Mutations in a nanobody modelled against a Luminiphilus syltensis conserved domain protein

Target sequence: MLAVFSEARGVVVQKAIFTLGDRVQIYASDLYDNQLTVTVIEAGPTDAMCCPTQMTRKTLRLENDELVEKDSTVLGFLSFETLAGSRWTLHPENEDQPPEGTTVNIKFSNQLISGNAGCNRFKTIVSQGAENTALSTGQVALTRRYCNAPLDVWEKRFSELLGSATRFQFLLGDLLLIGESGRLRLRRA

Starting nanobody: QVQLQESGGGLVQAGGSLRLSCAVSGSTDDIFLEDWYRQAPGKQRELVASLPKGLSPPYADSVKGRFTITRDNAKNTVYLQMNSLKPEDTAVYYCHAQQFLRGGGVGSESYWGQGTQVTVSS

Here is the predicted structure of the unmutated complex.
């Protein structure tokens, strides 16, 4: 039952990507009663082509085997507050990986990112940067549990990536934290 | 699961005010959007106001300047303050929330309240 719903949702999401074009990132989808509601991130009036920030809700209905857009409502523009309360884990395709079996999780709250860095718990102060998806991140504080290599190496890398992040971006439900040290790719928990 | 319970509907004279409440309970983590919809007899359900997490609330043109959506996070309650009510505002008002599914991706689910009747008399 759940697998069948996942496949139907996947097909409908793929058809929506085709219908809406390649400049639109699907942020959320909800399939109910033959109606697909998608929340998308698309370019706003002042956005650079690379970096869309406008959040728009669109309603699509399946008519004669085609998705037809029925409604579109601009919800606003991305900011750090979009992340408030969200919970993430390290994405399996993130470039840097901890040892197998390591737990890495991240929670956004008001002005704080916190969680498990693999061995130690961590936290850092984070706030809205200069615009939309820009971030201002502080140094990462870790608990002082002793961690053998290579877990200690991973935690140093994780702290560097997180503490150097200067912006965020969504990618089909994933979250990218991006800065001069590289990017950290996260999957919603 | 998320549960939504509306209250505050009723009969009111044109020009009057009413405040609807939507109590949000259950597993509320990862709710990213809360809305009010309404449905008048014989009409399609229409969006009235949205409260996207972290964004300024958008409103339907027909209610701009008269209706205000707000949230009390301590009470986990969404409000719709309706001022300068008109007979055209007569409808069943529904609270709606969208929540991400667990496990990643873009999947989400909608939850709906049972609705509360608002009747505006001339």
């Amino acid at each position: 039952m759940l697998a069948v719903f996942s496949e139907a949702r996947g097909v409908v999401v793929q058809k929506a990507i085709f219908t809406l074009g390649d400049r639109v990132q699907i942020y959320a989808s909800d399939l109910y009663d033959n109606q697909l509601t998608v929340t998308v991130i698309e370019a706003g009036p002042t956005d650079a082509m690379c970096c869309p920030t406008q959040m728009t809700r669109k309603t699509l209905r399946l008519e004669n085997d085609e998705l037809v857009e029925k409604d579109s409502t601009v919800l606003g523009f991305l900011s750090f507050e979009t992340l408030a309360g969200s919970r993430w884990t390290l994405h399996p395709e993130n470039e840097d990986q901890p040892p197998e079996g390591t737990t890495v999780n991240i929670k956004f709250s008001n002005q704080l990112i916190s969680g498990n860095a693999g061995c130690n718990r961590f936290k850092t102060i984070v706030s809205q940067g200069a615009e939309n998806t820009a971030l201002s991140t502080g140094q990462v504080a870790l608990t002082r549990r002793y961690c053998n290599a290579p877990l200690d190496v991973w935690e140093k890398r994780f702290s560097e990536l997180l503490g150097s992040a200067t912006r965020f971006q969504f990618l089909l439900g994933d979250l990218l934290l991006i800065g001069e040290s590289g990017r950290l790719r996260l999957r919603r928990a | 699961q998320v549960q939504l319970q509306e209250s505050g509907g009723g009969l009111v004279q044109a020009g009057g005010s009413l405040r609807l409440s939507c109590a949000v309970s259950g597993s509320t983590d990862d709710i990213f959007l809360e809305d009010w919809y309404r449905q008048a007899p014989g009409k399609q359900r229409e969006l009235v106001a949205s409260l996207p997490k972290g964004l300024s609330p958008p409103y339907a043109d027909s209610v701009k300047g008269r209706f205000t959506i707000t949230r009390d996070n301590a009470k986990n309650t969404v409000y719709l303050q309706m001022n300068s009510l008109k007979p055209e505002d007569t409808a069943v008002y529904y609270c709606h929330a969208q929540q991400f599914l667990r496990g990643g991706g873009v999947g989400s689910e909608s939850y709906w309240g049972q609705g509360t009747q608002v009747t505006v008399s001339s």

In the starting model, CDR3 runs along target strand residues I26 to D30, CDR2 covers a nonpolar patch around target M55 and L75, and CDR1 forms salt bridges to target R57 and R87. All structures and binding effects described here are computational predictions, not measurements. Numbering is sequential along each chain rather than by an antibody scheme, and residues belong to the nanobody unless marked as the target's. Each design is built on, and compared with, the best so far, called the working design.

1. K53W replaces a lysine hydrogen-bonded to the target A84 backbone, and F100W enlarges a ring lying against target Y27, A28 and R188. The predicted binding outlook is strongly negative. Both tryptophans keep these contacts, so the contacts do not explain the loss.

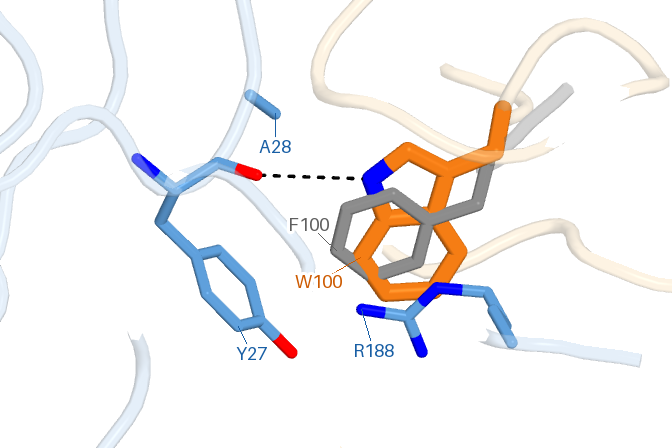
F100W with target Y27, A28 and R188; in close-ups the old side chain is gray, the new one orange and the target blue. Each close-up shows one of several predicted models, with close polar atoms joined by dashes; the text follows the consensus of the predictions, so the two can differ.

2. P52L alters a proline resting on target L75, while G103A and G105Q replace glycines that graze target R188 and L172/G173, respectively. When evaluated, the three greatly hurt predicted binding. L52 shifts to target M55, A103 meets target A189, and V106 loses a hydrogen bond to target S29. The added side chains may displace both loops.

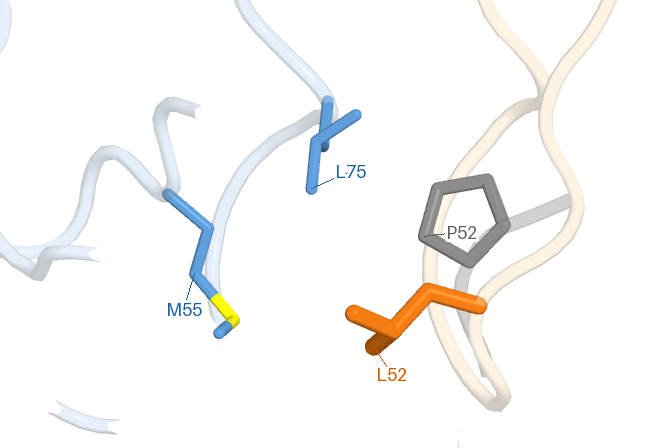
P52L with target M55 and L75.

3. R102M changes a residue with no steady contact. S108D and S110G remove serines hydrogen-bonded to target R9 and S29, and to target D30, respectively. Together they sharply weaken predicted binding. The model finds no reliable binding arrangement, possibly because the serines help align CDR3 with the target strand.

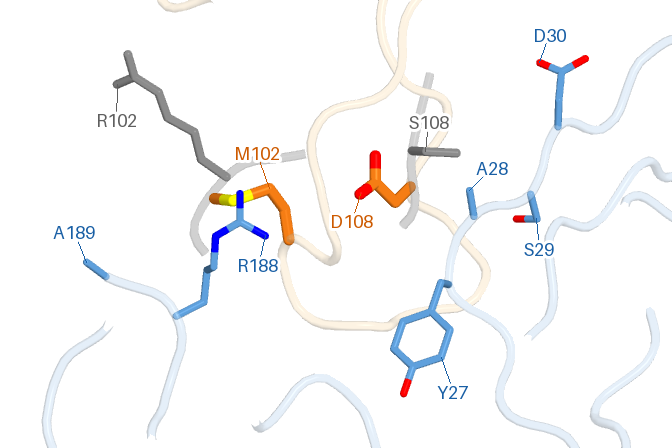
S108D and R102M with target Y27 to D30, R188 and A189.

4. L33P replaces a leucine against target R57 and L75. G104K and E109D alter marginal contacts with target R187/R188 and D30, respectively. Predicted binding deteriorates greatly versus the working design. The complex cannot be modelled with confidence; proline may distort CDR1, or lysine may be repelled by the target arginines.

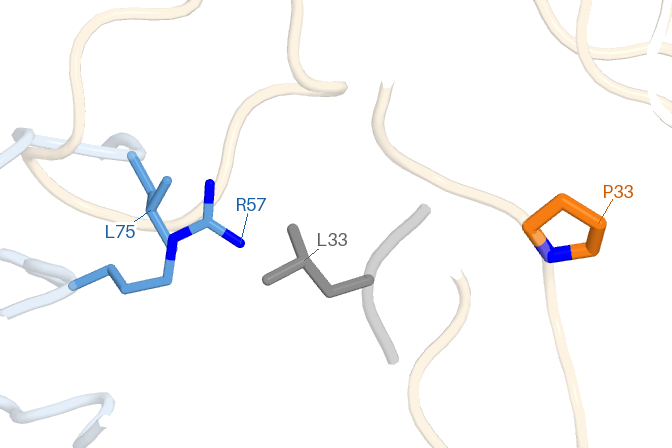
L33P, overlaid on the earlier design's pose, with target R57 and L75.

5. P58V changes a proline on target L75, and F100H changes the ring against target Y27, A28 and R188. The predicted outlook is positive, and both mutations enter the working design. V58 keeps its contact, while H100 both lies against and hydrogen-bonds to target Y27 and R188. Nanobody D30 and the G103 backbone also engage target R188, and W112 meets target Y32. A compact polar ring plausibly suits this site, although neither mutation is tested alone.

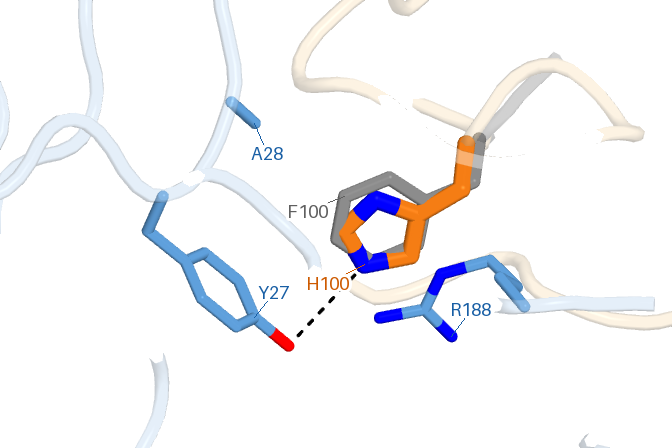
F100H with target Y27, A28 and R188.

6. D30N neutralizes a salt bridge to target R188, L33V shortens the leucine against target R57 and L75, and R102P replaces an arginine touching target A189. On evaluation, the set helps predicted binding, and all three are carried forward. N30 rests on target R188 and hydrogen-bonds to the target A189 backbone, while V33 and P102 make only faint contact. D29 loses its salt bridge to target R87, but L47 reaches target T73 and Q98 hydrogen-bonds to target D30 and R57. The gain may reflect better overall seating.

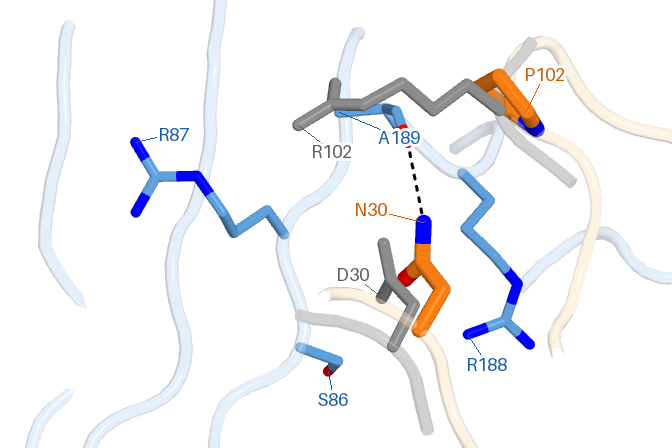
D30N and R102P with target R87, R188 and A189.

7. N30R replaces the asparagine at target R188 and A189, G54S a glycine skimming target S79 and E81, and Q98F the glutamine linking target D30 and R57. These weaken predicted binding. S54 gains a hydrogen bond to the target E81 backbone, but R30 keeps only slight contact. F98 lies against both charged residues without hydrogen-bonding, probably a poor exchange.

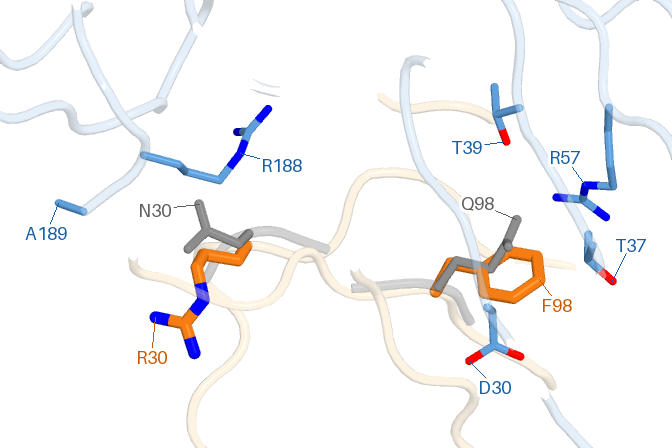
Q98F and N30R with target D30, R57, R188 and A189.

8. V58F enlarges the valine on target L75, and S108R replaces a serine hydrogen-bonded to target S29 and D30. Predicted binding falls far below that of the working design. F58 moves to target R57 and T73, R108 lacks the serine's hydrogen bonds, and D35 and Y37 both lose their bonds to target R57. Added bulk may disrupt both polar networks.

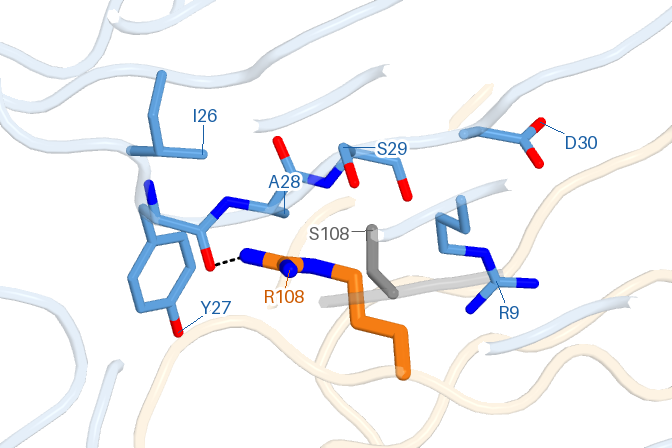
S108R with target R9, A28, S29 and D30.

9. K53E reverses a charge loosely touching target T82, A84 and G85, and Q98Y replaces the link between target D30 and R57. The predicted outlook is strongly negative. E53 contacts target A84, Y98 makes neither hydrogen bond, and F32 leaves target Y27 and A28. As in design 7, a ring seems unable to replace the amide.

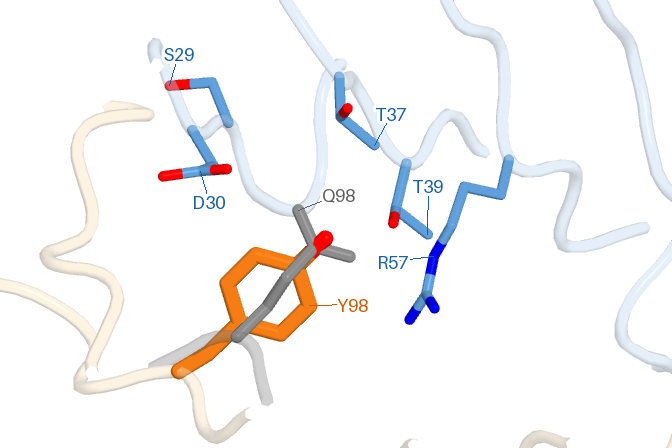
Q98Y with target D30, T39 and R57.

10. L55F replaces a leucine on target G76, and G107A a glycine grazing target R9 and S29. When evaluated, the pair neither helps nor hurts predicted binding appreciably, and is not retained. F55 spreads over target M55, L75, G76 and F77, so broader nonpolar contact need not bring a gain.

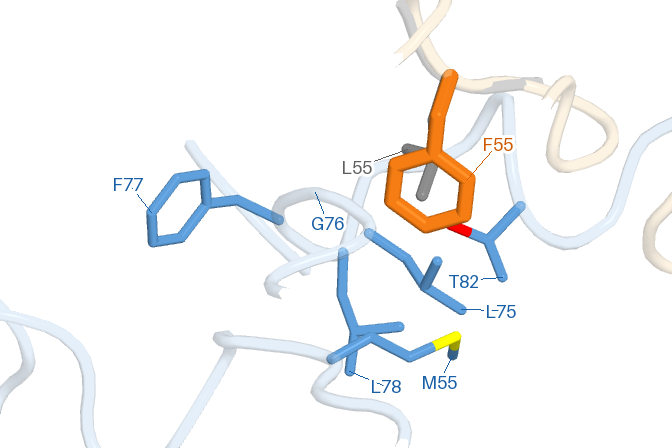
L55F with target M55, L75, G76 and F77.

11. H96N changes a histidine lightly touching target R57, and S108D replaces the serine bonded to target S29 and D30. They greatly weaken predicted binding. N96 has no steady contact. D108 still bonds to the target S29 backbone, but loses the backbone-to-backbone pairing and the bond to target D30, whose like charge may repel it.

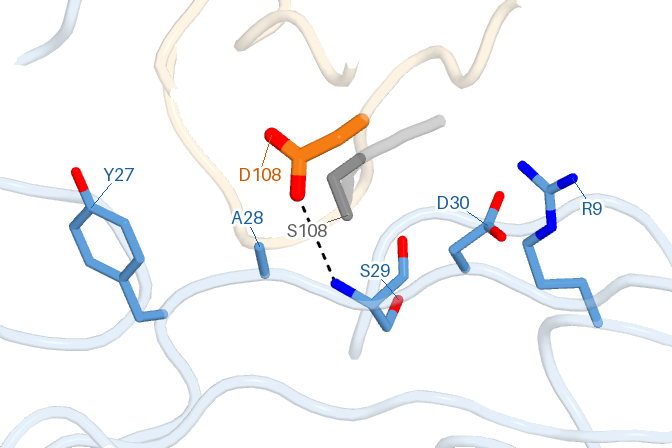
S108D with target R9, A28, S29 and D30.

12. N30I, P52F and S108Y replace residues contacting target R188/A189, L75 and S29/D30, respectively. Predicted binding deteriorates sharply versus the working design. F52 adds contact with target Y27 and M55, but I30 disengages and Y108 no longer pairs with the target S29 backbone. The rings may be too large for these positions.

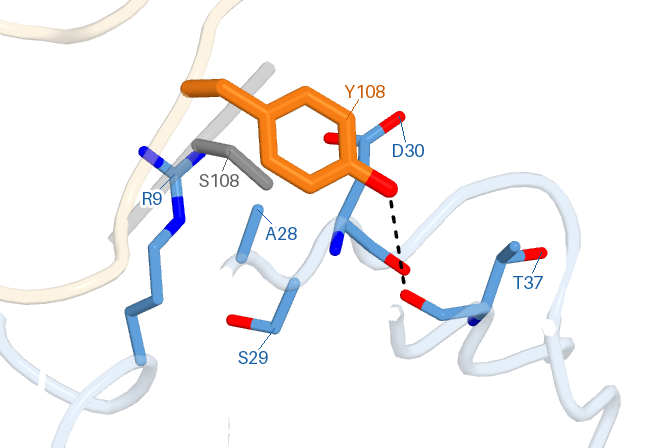
S108Y with target A28, S29 and D30.

13. S50F enlarges a serine grazing target R57 and L75, and P102M replaces a proline near target R188 and A189. The predicted outlook is negative. F50 presses against target R57 and L75, and M102 against target A189. D35 and Y37 lose their bonds to target R57, suggesting that the ring crowds this arginine.

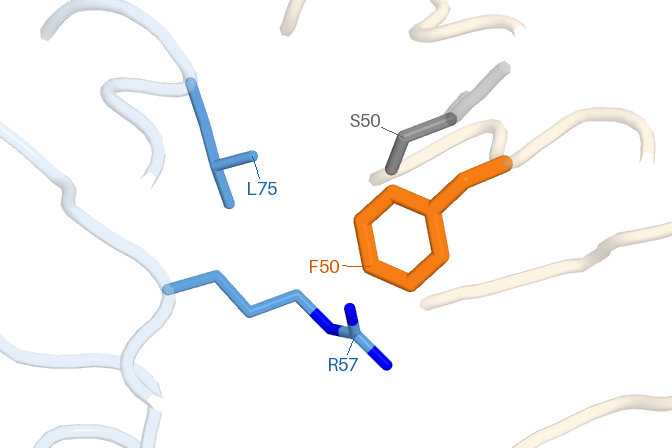
S50F with target R57 and L75.

14. F32I replaces a ring on target Y27 and A28, Q98V shortens the link to target D30 and R57, and S110R replaces a serine bonded to target D30. On evaluation, they greatly hurt predicted binding. R110 forms a salt bridge with target D30, but I32 keeps only target Y27, V98 cannot bridge, and Y37 releases target R57. The new charge pair apparently cannot offset these losses.

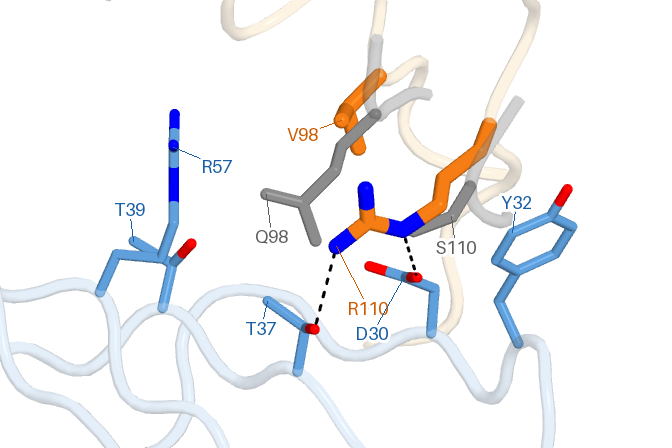
S110R and Q98V with target D30, Y32, T37 and R57.

15. V33L and H96Y enlarge residues that brush target R57, and S110Y replaces the serine bonded to target D30. The three markedly weaken predicted binding. L33 remains peripheral, Y96 hydrogen-bonds to target D30, and Y110 lies against target D30 and Y32. Q98 loses its bond to target R57, perhaps because the tyrosines rearrange this polar cluster.

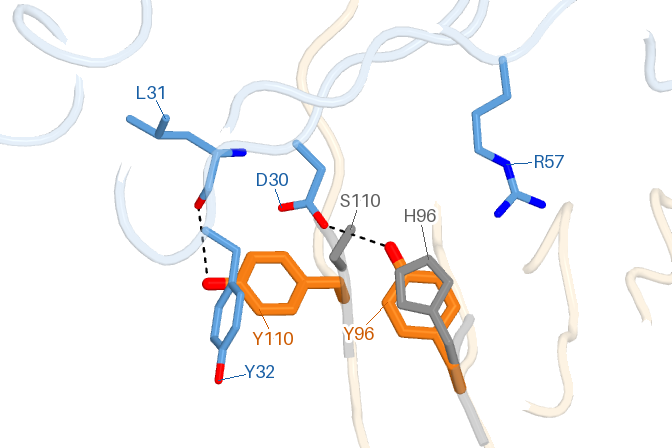
S110Y and H96Y with target D30, L31, Y32 and R57.

16. N30D restores the acid at a position contacting target R188 and A189, and H100R replaces the histidine bonded to target Y27 and R188. Predicted binding declines relative to the working design. Nanobody D30 makes no steady contact, and G103 loses its backbone bond to target R188. R100 sits close to that arginine, where charge repulsion is likely.

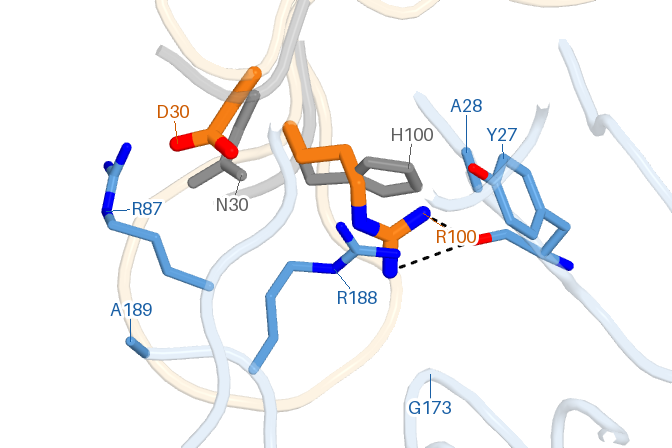
H100R and N30D with target Y27, R188 and A189.

17. N30V replaces the asparagine at target R188 and A189, and G104P a glycine skimming target D174, R187 and R188. The predicted outlook is negative. P104 contacts target R187, but V30 disengages and G103 loses its bond to target R188. Valine lacks the hydrogen-bonding amide, and proline may restrict the loop.

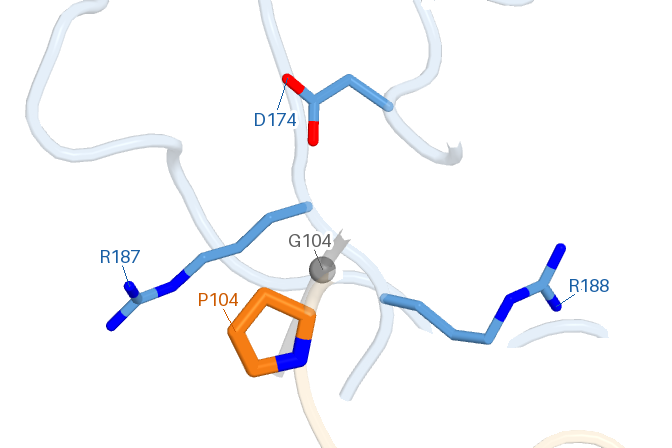
G104P with target D174, R187 and R188.

The best overall is design 6, which carries D30N, L33V, P58V, F100H and R102P. It has a confidently modelled interface and is predicted to bind far better than the starting nanobody.

Final sequence: QVQLQESGGGLVQAGGSLRLSCAVSGSTDNIFVEDWYRQAPGKQRELVASLPKGLSPVYADSVKGRFTITRDNAKNTVYLQMNSLKPEDTAVYYCHAQQHLPGGGVGSESYWGQGTQVTVSS

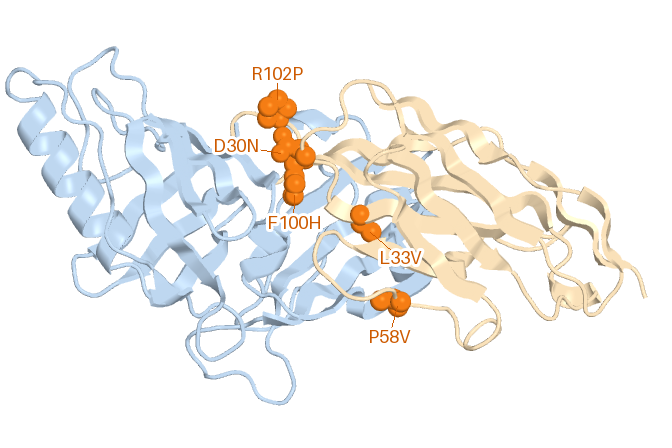
The final complex, with the target pale blue, the nanobody pale orange and side chains that differ from the start as orange spheres.

Because mutations are tested in groups, preferences at single positions remain inferences. The predictions favor a CDR3 that pairs with the target strand, with V106 and S108 bonded to the target S29 backbone and small hydroxyl side chains at 108 and 110 meeting target D30. They favor an amide at 98 bridging target D30 and R57, with D35 and Y37 also holding that arginine. Near target R188, they favor the compact polar H100 and N30, alongside glycines at 103 and 104. Nonpolar contact comes from F32 and V106 on target Y27, and from the modestly sized P52 and V58 on target L75, while position 55 appears to accept leucine or phenylalanine. The predictions disfavor bulky rings around target R57, large or charged replacements for the two CDR3 serines, positive charge beside target R188, and extra contact gained at the expense of these hydrogen bonds.